Nanobody substitutions against oxidized purine nucleoside triphosphate hydrolase

The target is a bilaterian oxidized purine nucleoside triphosphate hydrolase, an enzyme that clears damaged nucleotides. Its site combines strands and loops, with aromatic, aliphatic and charged side chains. The binder is a nanobody, and each chain is numbered sequentially, without an antibody scheme. All structures and shifts in binding here come from computation, not experiment.

Target sequence: MTTRKVLTLTLVRNIADEVLMGLKKRGFGEGKWNGFGGKVEPGETIPQAAARELTEECGLRAHYLTKVGLLDFEFLNDPVIHEVHVFETREYSGTVVETEEMSPKWYKIEDIPFNEMWLDDPIWFPWYLKGGPQFYGYFLYKGFDTILKQELKSTDLPPTTTIFESVKSQQA

Starting nanobody, the first template: QLQLVESGGGLVQAGGSMRLSCAASRNINVYNMGWHRQAPGKQRELVAKILEKKIDYADSVKGRFTISRDNTKNTVYLQMNSLKVEDTAVYYCAAIKRFDPEYYWGQGTQVTVSS

1. Y31R+P101L reduces predicted binding. In the template, binder Y31 in CDR1 grazes target F28, and binder P101 in CDR3 rests against target K39. The mutant has no reliable pose, so it is unclear whether the added charge or the loss of proline's rigidity matters more.

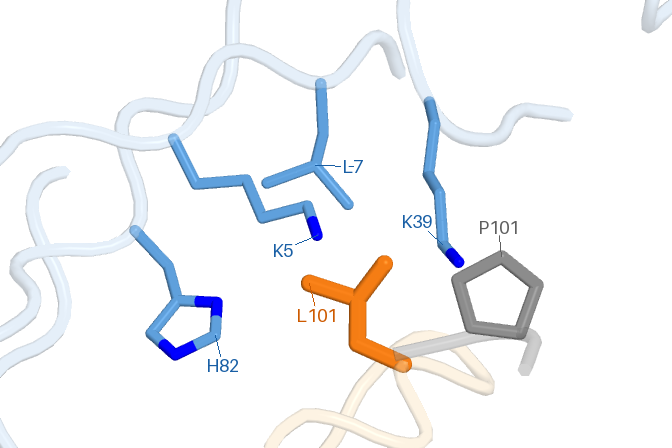
P101L beside target K5, L7, K39 and H82, with the old side chain gray, the new one orange and target residues blue. These views use one predicted model apiece and draw its polar contacts as dashes; some don't hold up in repeat predictions, and the text doesn't count them.

2. With K49S+K97T+F99L, the modelled interaction gets weaker. Binder K49 in CDR2 and K97 in CDR3 form salt bridges with target E30 and D78, respectively, while binder F99 sits among target L7, F73, F75, H82 and V84. The mutant cannot be placed confidently, but losing both charges and the ring plausibly costs ion pairing and packing.

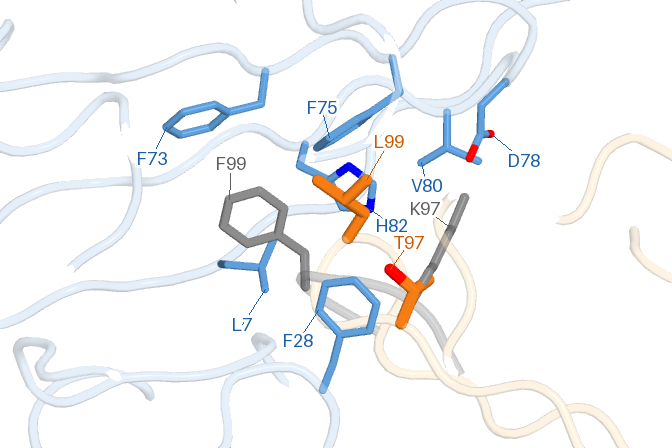
F99L+K97T laid onto the template's pose, near target L7, F73, F75 and D78.

3. The R98L+F99E mutant is predicted to bind more weakly. Binder R98 in CDR3 lies against target F28 and W118, pairs with target D120 and hydrogen-bonds to target Y141. Leucine cannot supply those polar interactions, and glutamate would bring charge into the largely hydrophobic patch around binder position 99. No dependable pose confirms either explanation.

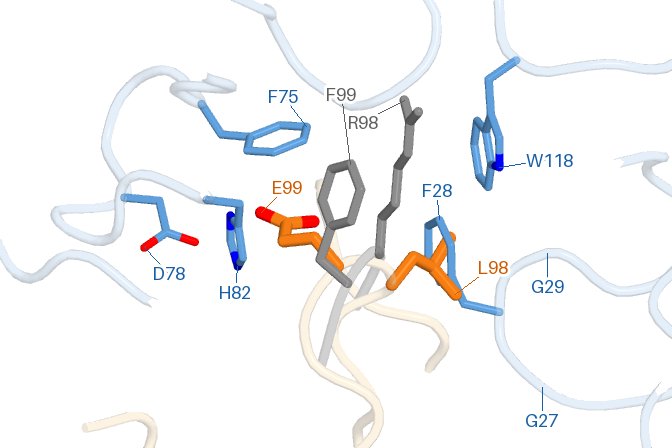
R98L+F99E overlaid on the template's pose, near target F28, F75, H82 and W118.

4. V30N+K97F weakens the modelled interaction. Binder V30 in CDR1 touches target G143, and asparagine would make that contact more polar. Phenylalanine at binder position 97 cannot keep the salt bridge to target D78. The mutant's placement is uncertain, and either substitution could be responsible.

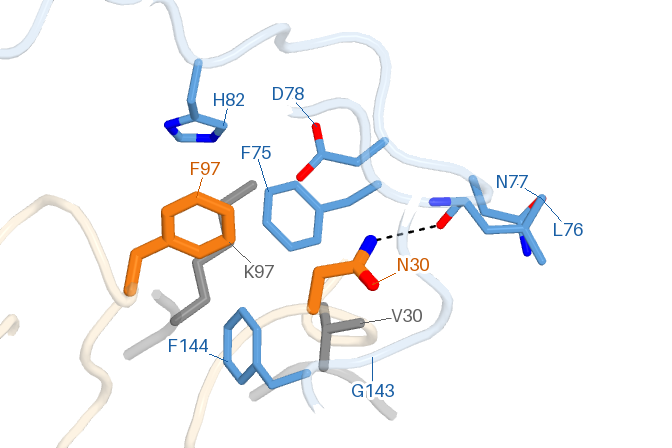
V30N+K97F near target F75, D78, G143 and F144.

5. Predicted binding is reduced for V30I+K97R+R98Y. The first two substitutions preserve the chemistry facing target G143 and D78, whereas tyrosine removes the charge that pairs with target D120. That makes R98Y the likeliest cause, though no trustworthy pose emerges. The starting nanobody remains the template.

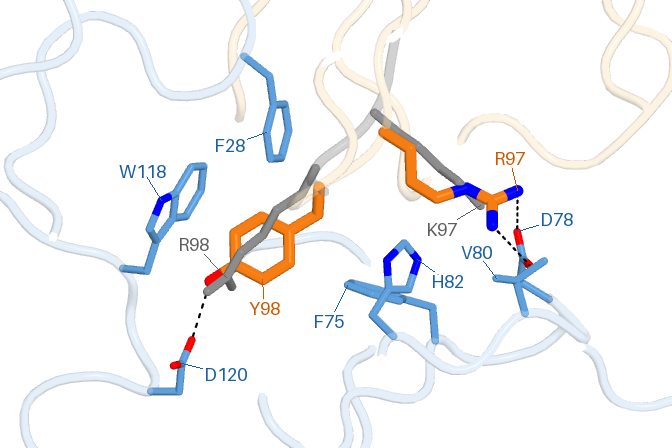
R98Y+K97R near target F28, D78, W118 and D120.

6. K97R+P101A improves predicted binding and becomes the template. Binder R97 keeps the salt bridge to target D78, despite approaching the like-charged target K5, while binder A101 gives up proline's contact with target K39. Elsewhere, binder V30 gains packing against target F75, and binder R98 loses its hydrogen bond to target Y141. Arginine's broad guanidinium group may suit the aspartate better, but neither substitution is tested alone.

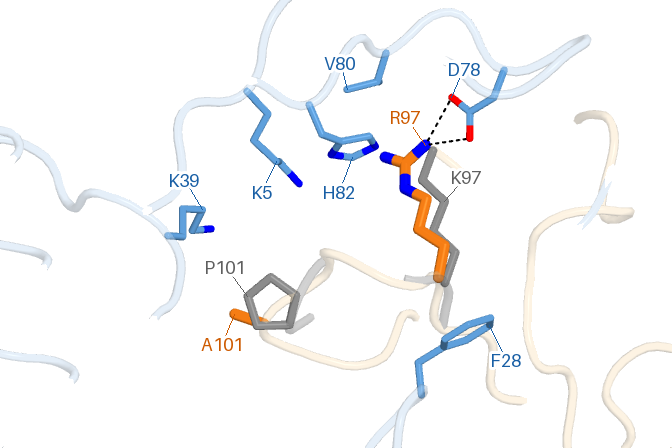
K97R+P101A near target K5, K39 and D78.

7. With N29D+V30I, the modelled interaction gets stronger, and both CDR1 substitutions carry forward. Binder V30 contacts target F75 and F144 in the template; isoleucine meets target F75, D78 and G143. Binder position 29 only brushes the target before and after. The larger hydrophobic side chain may fill this edge better, although the aspartate could also contribute. With V30I and K97R both tolerated, suspicion in mutant 5 falls further on R98Y.

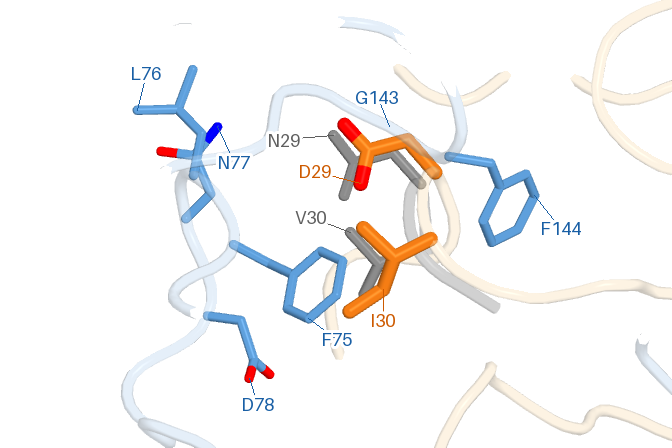
V30I+N29D near target F75, D78, G143 and F144.

8. I96F+D100Y is predicted to bind far more weakly. In the template's CDR3, I96 leans on target F28 and D100 pairs with target K5. Tyrosine cannot form that salt bridge, and the new rings may crowd the loop, but there is no reliable pose in which to check this.

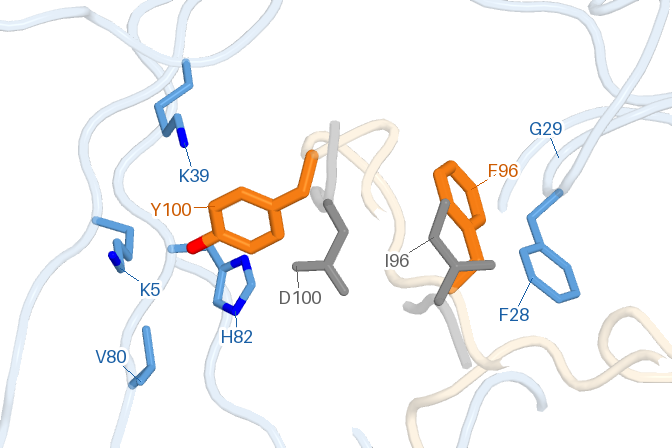
D100Y+I96F near target K5, F28 and K39.

9. N32D+E52D+R98K greatly reduces predicted binding. Binder D32 in CDR1 still touches target F28, and binder K98 retains arginine's contacts with target F28, W118 and D120. In CDR2, the shorter D52 loses packing against target F144 while staying near the negative target D145. That loss and an extra acid beside an aromatic ring may both hurt, but the contacts do not fully explain so large a drop.

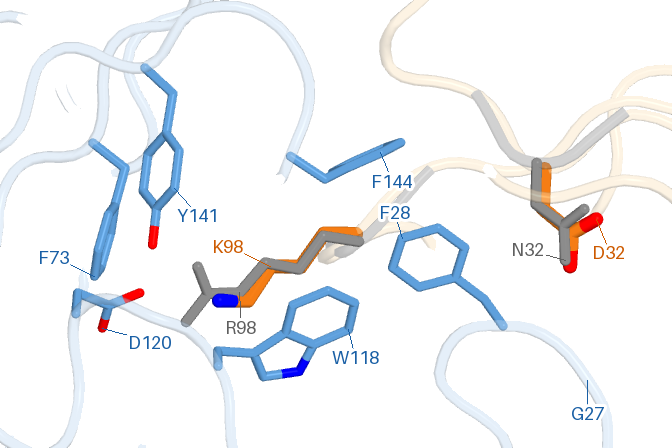
R98K+N32D near target F28, W118, D120 and Y141.

10. The modelled interaction gets much weaker with R26N+R98Y. Binder R26 in CDR1 only skims target D78 and P79, whereas binder R98 combines aromatic packing with a salt bridge to target D120. The mutant's pose is unresolved, but losing the more engaged arginine is probably the greater cost.

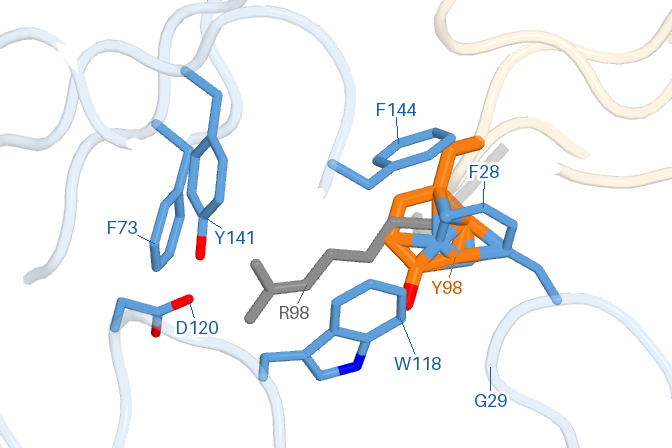
R98Y near target F28, W118, D120 and Y141.

11. N32S+E52R+A101P is predicted to bind more tightly and becomes the template. Binder R52 keeps the packing against target F144 and replaces a like-charge approach to target D145 with packing and a salt bridge. Binder S32 maintains contact with target F28, and the restored P101 lightly touches target K39, where alanine makes no steady contact. Charge reversal is the clearest explanation, though it is not isolated.

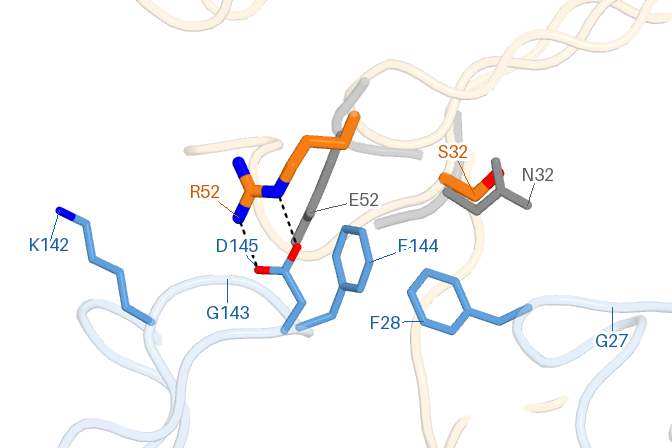
E52R+N32S near target F28, F144 and D145.

12. Predicted binding is sharply reduced by I96W+R97W+R98N. Binder I96 fits against target G27 and F28, while binder R97 and R98 pair with target D78 and D120. The mutant removes both charges and adds considerable bulk to CDR3. Either could disrupt the interface, and no convincing pose distinguishes them.

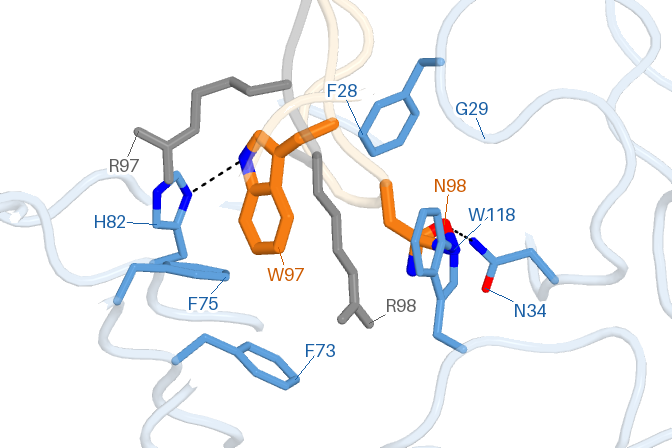
R98N+R97W near target F28, F75, H82 and W118.

13. R26F+R98Y makes the modelled interaction far weaker. Binder R26 has only a glancing contact with target P79, while binder R98 engages target F28, W118, D120 and Y141. The new contacts are uncertain, but every mutant carrying R98Y fares worse, suggesting that a ring cannot replace arginine's charge and reach.

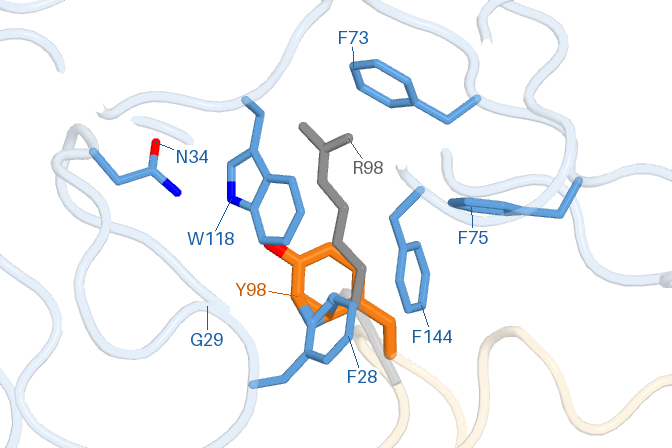
R98Y near target F28, F73, W118 and F144.

14. The R97L+F99W mutant is predicted to bind much more weakly. Leucine forfeits the salt bridge to target D78, and tryptophan may be too large for the space binder F99 occupies on the target's strands. Without a credible pose, their effects remain inferences.

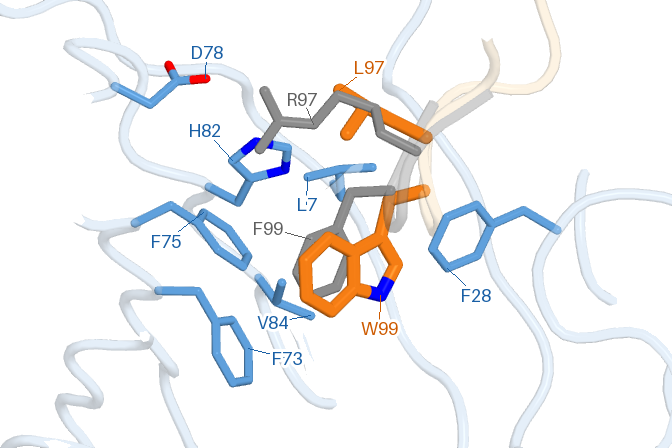
F99W+R97L near target L7, F73, F75, D78 and V84.

15. With R26A+F99Y, predicted binding is greatly reduced. Binder A26 loses a marginal contact with target P79. Binder Y99 stays against target L7, F73, H82 and V84 but loses target F75, and a salt bridge gained between binder D100 and target K5 does not compensate. Placing a hydroxyl in this hydrophobic patch is a plausible penalty, although R26A may share the blame.

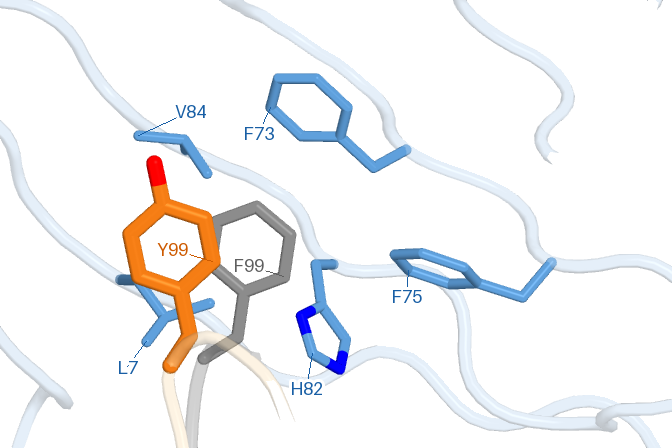
F99Y near target L7, F73, F75, H82 and V84.

The best design is mutant 11, which differs from the start by N29D+V30I+N32S+E52R+K97R. It is predicted to bind far more tightly than the starting nanobody, with moderate confidence in the modelled interface.

Final sequence: QLQLVESGGGLVQAGGSMRLSCAASRNIDIYSMGWHRQAPGKQRELVAKILRKKIDYADSVKGRFTISRDNTKNTVYLQMNSLKVEDTAVYYCAAIRRFDPEYYWGQGTQVTVSS

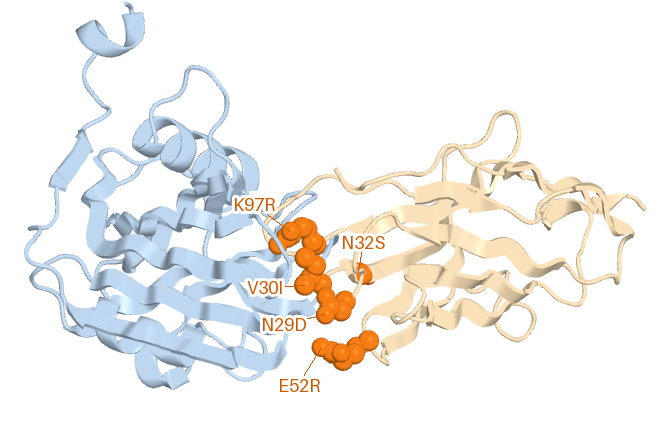
The final complex, with the target pale blue, the binder pale orange and side chains that differ from the start as orange spheres.

The predictions favor a binder anchored by CDR3: R97 paired with target D78, R98 against target F28 and W118 while reaching target D120 and Y141, and F99 on the hydrophobic strand surface. In CDR2, they favor positive side chains, with binder K49 facing target E30 and binder R52 facing target D145. Binder I30 adds hydrophobic packing at target F75, while binder S32, L51 and I96 gather around target F28. Because substitutions come in groups, individual preferences remain inferred. The patterns to avoid are replacing binder R98, even with lysine, changing the size or polarity of binder F99, removing the positive charge at binder position 97, putting large rings at binder position 96, and leaving an acid beside target D145.